# Fitting an antibody to an acidic face of a DUF86 protein

The surface this antibody covers on its target, a DUF86 domain-containing protein from Bifidobacterium, is made of helices and a short loop. It is rich in acidic side chains, with aromatic rings and an arginine among them.

Target sequence: MKTTEKDVLHIVAIVRALHDAQRFLGGLSSEEFAENDEKQNAVAMAIARAGEHVKKLSKEFRESDSGVPWRGVSGMRDWIAHDYDGLDFDRLYYAVTHEVPQVLTTLQPYVEKQARVRLTKKDPFDVPRI

Starting antibody Fv: VH: QVQLQESGPGLVKPSETLSLTCTVSGFDVRKRLSHWVRQAPGKGLEWLGVINQRGKPNYNTPFTSRLTISVDTSKNQFSLKLSSVTAADTAVYYCARNVLIELDHWGQGTLVTVSS VL: EIVLTQSPDFQSVTPKEKVTITCRASQSVSDYLHWYQQKPDQSPKLLIKHATFLESGIPSRFSGSGSGTDFTLTINSLEAEDAATYYCQQSFDYPVTFGQGTKLEIK

This is the structural model for those sequences.
């Protein structure tokens, strides 16, 4: 599978946004998350940012056999943007706790590949670490 | 402990409105999605709809014109109204709680018979 | 709408045998697939959630496997009390749908 340079930049942004979603959720249970509007908004926005970058990935990369649930991530962004009142926050919680870790694991090699390229270009402080 | 209980009339005449209430305890109806599911005698389970934490419903397509699901947060209850009923609406009606993405607790069910 | 097709519709089984019930989705539901047991005149009871996770209080002879479109409920060493109808259910997309059910009877 060939990955464009633009795809790698979007993948880095996706990884950062998904890590933000996990960080904002923290250790909350699903019941605690359901009671916390501030956390709901923060997690939803982070997922929406990830979904925006998913939409900018090349069609070839998104359709590759990567095992990433791209439609789930971009679909959640659309739900957030178009029907926030109808958003199922239990489904959002499930996505962050069960799907996001798999996505991050699958995307790790692409982020490390960019980090190695940056190290060979003499800028070790610009290396993203996942 | 989590408990759900359906209540309402067991007999409804054709063309009238079927009306049921689910009274819940052990959780706050504002914090979970609440579903209605029915089962015609000898048949499988049929999802009717859900109401979310913000009072927004989502209905199964065949029922969109006849079904209303609503919530009464002051009484910790949610309800179902199905208008223009026929004999095909005879079923056991269940209310159920959604946790994450599964229905983990169900009421005992109440039979509603549509008959003249 | 996502159609769930269970197999078999009916099975007569001997106690202590292994039983396998399948559920096939018309499109991927990821792991948004759950299994319920319904005994006569009772409400459904959650057995397996998220395709593979055993619900608290459910005997360990029950297990689930699969993801995407093909799912399996397994009962290792069937007991008489397991005579019931079993349903799969997806929560991947609205409308929520159930399989048509699989009835298990004891010989």

Every structure and binding effect described here is computed, not measured. Residues are numbered sequentially along each chain, not by an antibody convention. Each variant is made from the working design, the best so far, and compared with it.

## 1. Light-chain Tyr32Phe

Light-chain Tyr32, in CDR-L1, rests against target Arg91, Tyr94 and Glu99, and hydrogen-bonds to that glutamate. Is predicted binding lower or higher after Tyr32Phe?

Result: Lower. The variant cannot be placed reliably on the target, so its contacts are unknown. Phenylalanine lacks only the hydroxyl, which suggests that the hydrogen bond matters.

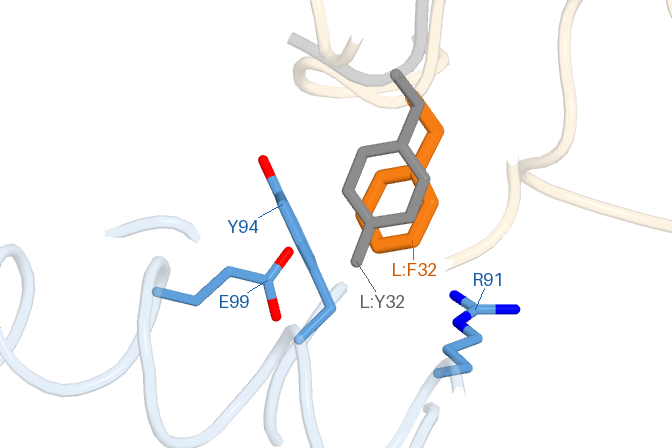
Light-chain Tyr32Phe, with the old side chain gray, the new one orange, and target Arg91, Tyr94 and Glu99 blue. Here and below, any dashes link polar atoms that lie close in one sampled model; the text follows the consensus of the predictions, so the two can differ.

## 2. Light-chain Ser30Asn

In the same loop, light-chain Ser30 just grazes target Glu99. Good or bad for predicted binding: Ser30Asn?

Result: Good, and the replacement enters the working design. Asparagine brushes target Pro69 as well as Glu99. Its longer polar side chain may reach the acid more easily, though such faint contacts do not establish the reason.

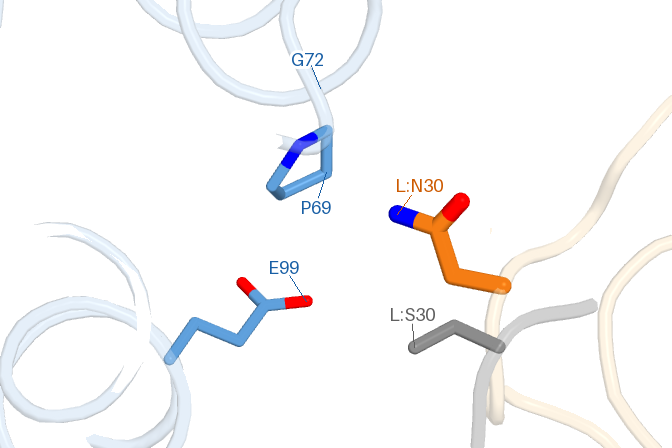
Light-chain Ser30Asn with target Pro69, Gly72 and Glu99.

## 3. Heavy-chain Leu33Phe

Heavy-chain Leu33, in CDR-H1, lies against Asp88 in the target's loop. Would Leu33Phe be expected to disrupt binding?

Result: Yes, modelled binding weakens, and leucine stays. The ring makes only glancing contact with target Asp88 and Asp90. A bulky nonpolar group probably fits poorly beside two carboxylates, to which it offers no hydrogen bond.

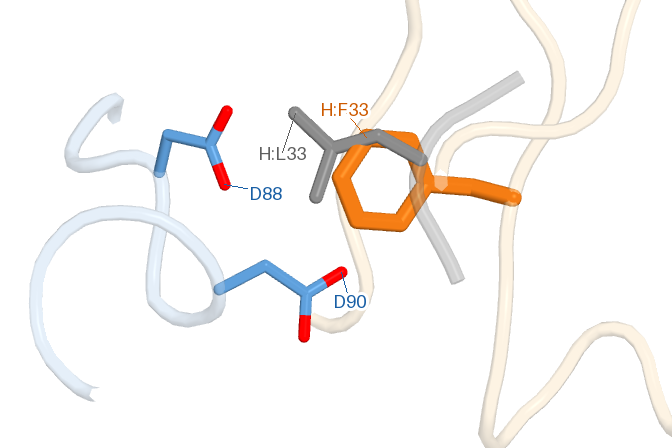
Heavy-chain Leu33Phe with target Asp88 and Asp90.

## 4. Heavy-chain Ile101Phe

Heavy-chain Ile101, in CDR-H3, sits against target Arg91 and Tyr94, a helical turn apart. Does Ile101Phe leave computed binding lower or higher?

Result: Much lower, so isoleucine remains. No dependable bound structure emerges to show why. One possibility is that the broad, rigid ring cannot fit where isoleucine does.

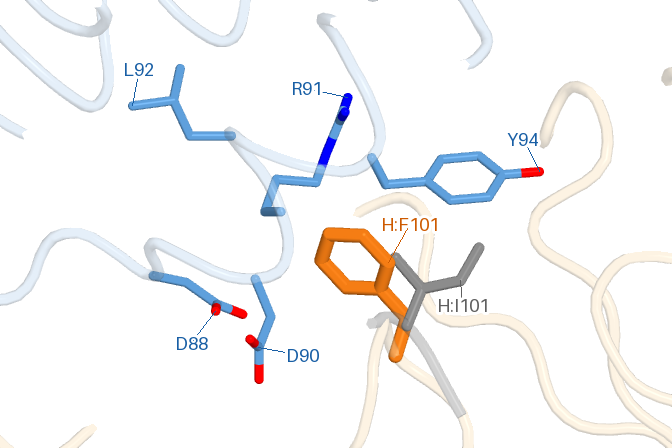
Heavy-chain Ile101Phe with target Asp88, Asp90, Arg91, Leu92 and Tyr94.

## 5. Heavy-chain Ile101Arg

The same isoleucine, lying on target Arg91 and Tyr94, now gives way to a long, charged side chain. Is Ile101Arg good or bad for modelled binding?

Result: Neither good nor bad, and the working design stands. Arginine forms a salt bridge with target Asp88 but also presses against the positive target Arg91. Elsewhere, new contacts include hydrogen bonds from heavy-chain Asn98 to target Asp90 and from light-chain His50 to target Tyr94. Repulsion and the loss of isoleucine's contact with that tyrosine may cancel these gains.

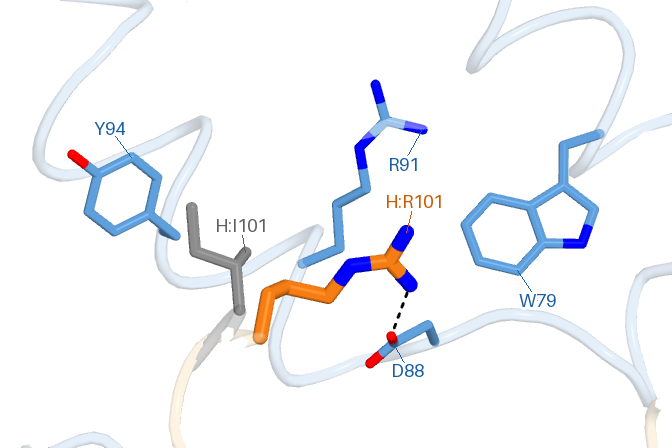
Heavy-chain Ile101Arg with target Trp79, Asp88, Arg91 and Tyr94.

## 6. Heavy-chain Leu33Ser

Heavy-chain Leu33 still presents a hydrocarbon surface to target Asp88. Would Leu33Ser disrupt predicted binding?

Result: No, it enhances binding in the model and is carried forward. Serine hydrogen-bonds to target Asp88. Considered alongside phenylalanine, this suggests that the carboxylate is better served by a small hydrogen-bond donor than by nonpolar bulk, which displaces water without replacing its bonds.

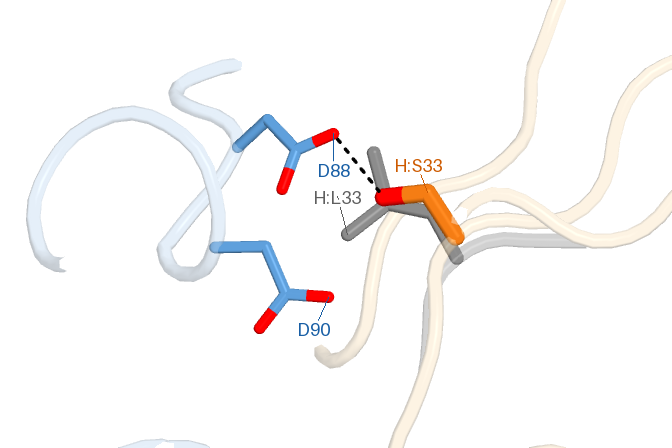
Heavy-chain Leu33Ser with target Asp88 and Asp90.

## 7. Heavy-chain Asn52Glu

Heavy-chain Asn52, in CDR-H2, hydrogen-bonds to the target backbone at Asp85 and Leu87. Is binding predicted to be lower or higher after Asn52Glu?

Result: Far lower, and asparagine stays. The variant's placement is too uncertain for its contacts to be read. Glutamate cannot donate hydrogen bonds to backbone carbonyls as an amide can, and it brings negative charge to an acidic stretch; both probably hurt.

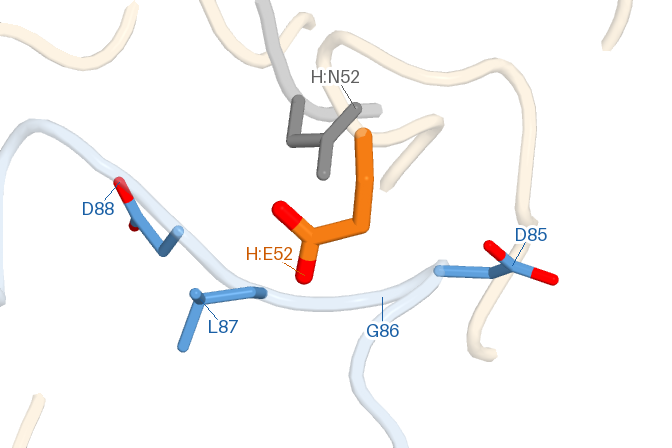
Heavy-chain Asn52Glu with target Asp85, Gly86, Leu87 and Asp88.

## 8. Light-chain Asn30Val

In the current working design, light-chain Asn30 makes a hydrogen bond to target Glu99. Good or bad for computed binding: Asn30Val?

Result: Bad, so asparagine is retained. Valine leans on target Pro69 and gives up the bond. Since asparagine outranks both serine and valine, the position seems to reward a polar group with enough reach.

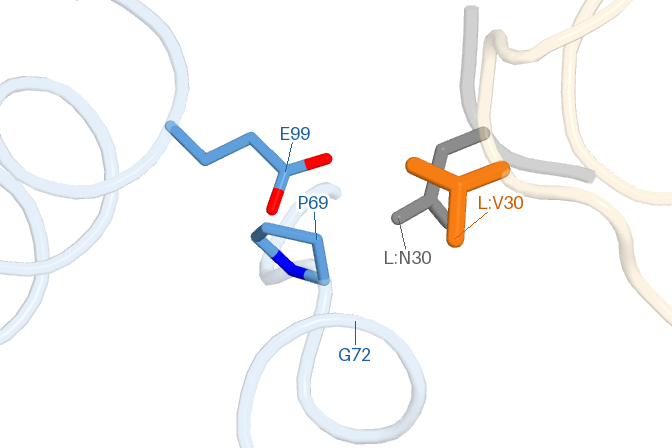
Light-chain Asn30Val with target Pro69, Gly72 and Glu99.

## 9. Light-chain Asp93Pro

Light-chain Asp93, in CDR-L3, has only marginal contact with target Arg91. Would Asp93Pro disrupt binding in the model?

Result: No, predicted binding looks undisturbed, though without a gain the variant is set aside. Proline makes no lasting target contact. Light-chain Phe92 loses its contact with target Gly72 and its backbone hydrogen bond to target Arg91, but meets target Trp79, while light-chain Tyr94 settles against that arginine. The loop appears to exchange contacts of similar worth.

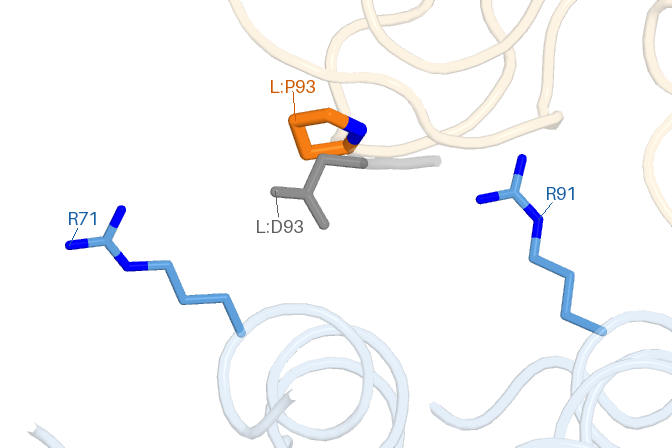
Light-chain Asp93Pro with target Arg71 and Arg91.

## 10. Heavy-chain Gln53Arg

Heavy-chain Gln53, in CDR-H2, hydrogen-bonds to target Asp88. Is modelled binding lower or higher after Gln53Arg?

Result: Lower, and glutamine remains. Rather than pairing with the aspartate, arginine lies against target Ala34 and bonds to its backbone. Heavy-chain Arg32, Ser33 and Asn52 lose hydrogen bonds to target Ser30, Asp88 and Leu87, respectively. The longer side chain probably unsettles this network, even though its charge suits an acidic surface.

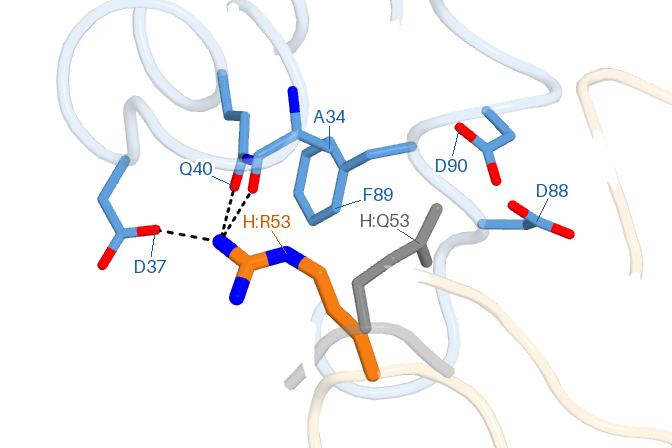
Heavy-chain Gln53Arg with target Ala34, Asp37, Gln40, Asp88, Phe89 and Asp90.

## 11. Heavy-chain Ile101Asn

Heavy-chain Ile101, still against target Arg91 and Tyr94, is exchanged for a small amide. Good or bad for predicted binding: Ile101Asn?

Result: Neither, so isoleucine is kept. Asparagine holds on to target Arg91 alone. Among other shifts, target Tyr94 loses contact with heavy-chain Leu100 but gains a hydrogen bond with light-chain His50. With arginine also tolerated, hydrophobicity seems optional here, and phenylalanine's problem is more likely its shape.

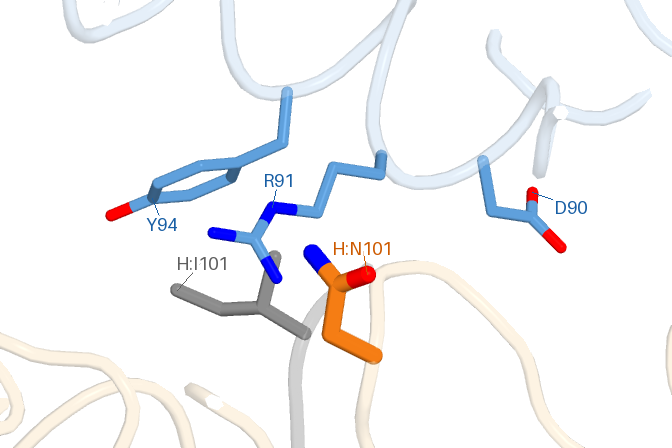
Heavy-chain Ile101Asn with target Asp90, Arg91 and Tyr94.

## 12. Heavy-chain Asn98Gln

Heavy-chain Asn98, in CDR-H3, scarcely reaches target Asp88 and Asp90. Would Asn98Gln be expected to disrupt binding?

Result: No, it improves computed binding and joins the working design. Glutamine hydrogen-bonds to target Asp88, presumably because one extra methylene brings the amide within range. The gain comes even though heavy-chain Lys31 loses its salt bridge with target Glu35.

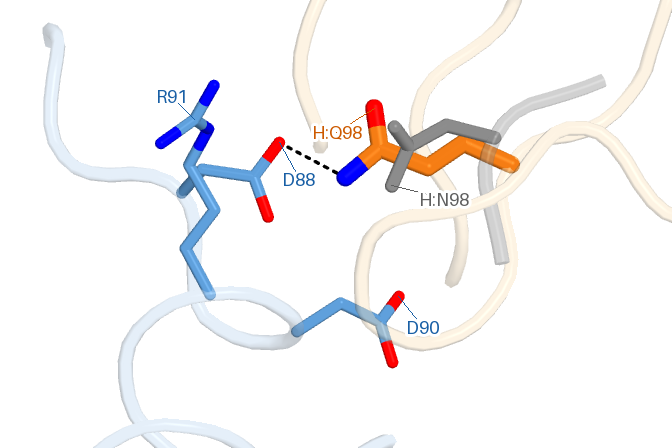
Heavy-chain Asn98Gln with target Asp88, Asp90 and Arg91.

## 13. Heavy-chain Lys31Arg

Heavy-chain Lys31, in CDR-H1, now simply rests on target Glu35. Is predicted binding lower or higher after Lys31Arg?

Result: Neither; it is essentially the same, and lysine stays. Arginine touches target Ala34 and forms salt bridges with target Glu35 and Asp37. These ion pairs may only repay the cost of stripping water from the charges.

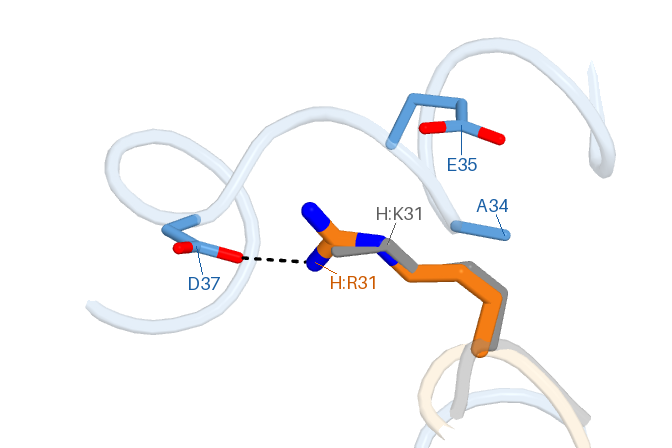
Heavy-chain Lys31Arg with target Ala34, Glu35 and Asp37.

## 14. Heavy-chain Val99Ile

Heavy-chain Val99, in CDR-H3, skims target Ser30 and Asp90. Is Val99Ile good or bad for modelled binding?

Result: Neither good nor bad, leaving valine in place. Isoleucine only brushes target Asp90, against which heavy-chain Arg32 now also rests. The added carbon apparently finds little surface to cover.

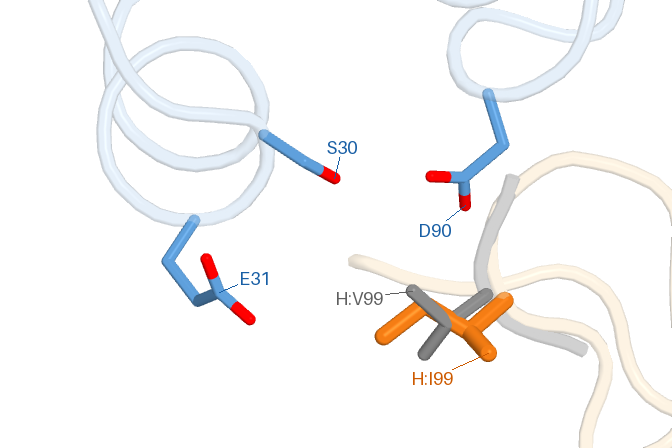
Heavy-chain Val99Ile with target Ser30, Glu31 and Asp90.

## 15. Heavy-chain Arg54Lys

Heavy-chain Arg54, in CDR-H2, lies against target Tyr84 and Phe89. Would Arg54Lys disrupt computed binding?

Result: No, binding looks undisturbed in the model, and the working design keeps arginine. Lysine stays on target Phe89 but trades the tyrosine contact for a salt bridge with target Asp37 and a hydrogen bond to target Gln40. Heavy-chain Ser33 loses its bond to target Asp88, so gains and losses plausibly balance.

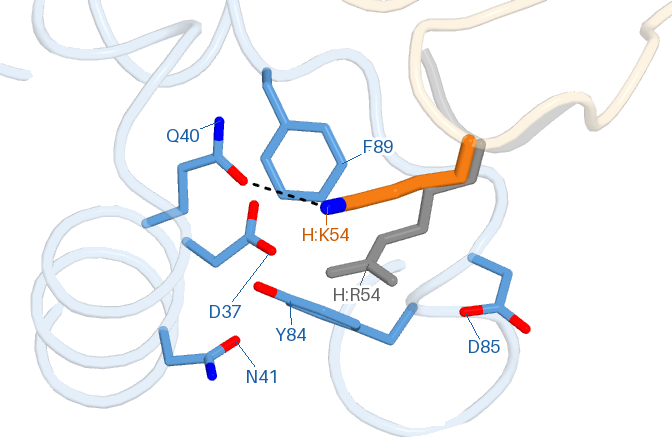
Heavy-chain Arg54Lys with target Asp37, Gln40, Asn41, Tyr84, Asp85 and Phe89.

## The overall best design

The best design combines light-chain Ser30Asn with heavy-chain Leu33Ser/Asn98Gln. Its predicted binding is far better than the starting antibody's, and its interface is modelled with confidence.

Final sequence: VH: QVQLQESGPGLVKPSETLSLTCTVSGFDVRKRSSHWVRQAPGKGLEWLGVINQRGKPNYNTPFTSRLTISVDTSKNQFSLKLSSVTAADTAVYYCARQVLIELDHWGQGTLVTVSS VL: EIVLTQSPDFQSVTPKEKVTITCRASQSVNDYLHWYQQKPDQSPKLLIKHATFLESGIPSRFSGSGSGTDFTLTINSLEAEDAATYYCQQSFDYPVTFGQGTKLEIK

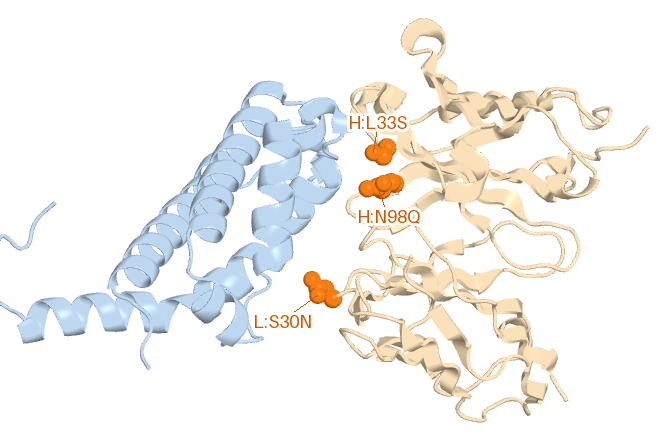
The whole final complex, with the target pale blue, the binder pale orange and side chains that differ from the start as orange spheres.

## What this target wants from a binder

The predictions favor neutral hydrogen-bond donors of suitable length around target Asp88 and the backbone just before it: heavy-chain Ser33, Asn52, Gln53 and Gln98. Near target Glu99, they favor the hydroxyl of light-chain Tyr32 and the amide of light-chain Asn30, although the latter's hydrogen bond appears only in some models.

Heavy-chain Arg32 pairs with target Glu31 and Asp90, heavy-chain Lys56 pairs with target Asp83, and heavy-chain Leu100 covers target Tyr93 and Tyr94, but no variant tests these positions. Heavy-chain positions 31 and 54 accept lysine or arginine, and heavy-chain 101 accepts isoleucine, arginine or asparagine.

The predictions disfavor phenylalanine at heavy-chain 33 or 101, glutamate at heavy-chain 52, arginine at heavy-chain 53, and removal of the polar groups at light-chain 30 and 32. Acidic as this surface is, extra salt bridges bring no clear predicted gain in these variants, whereas well-placed neutral donors do.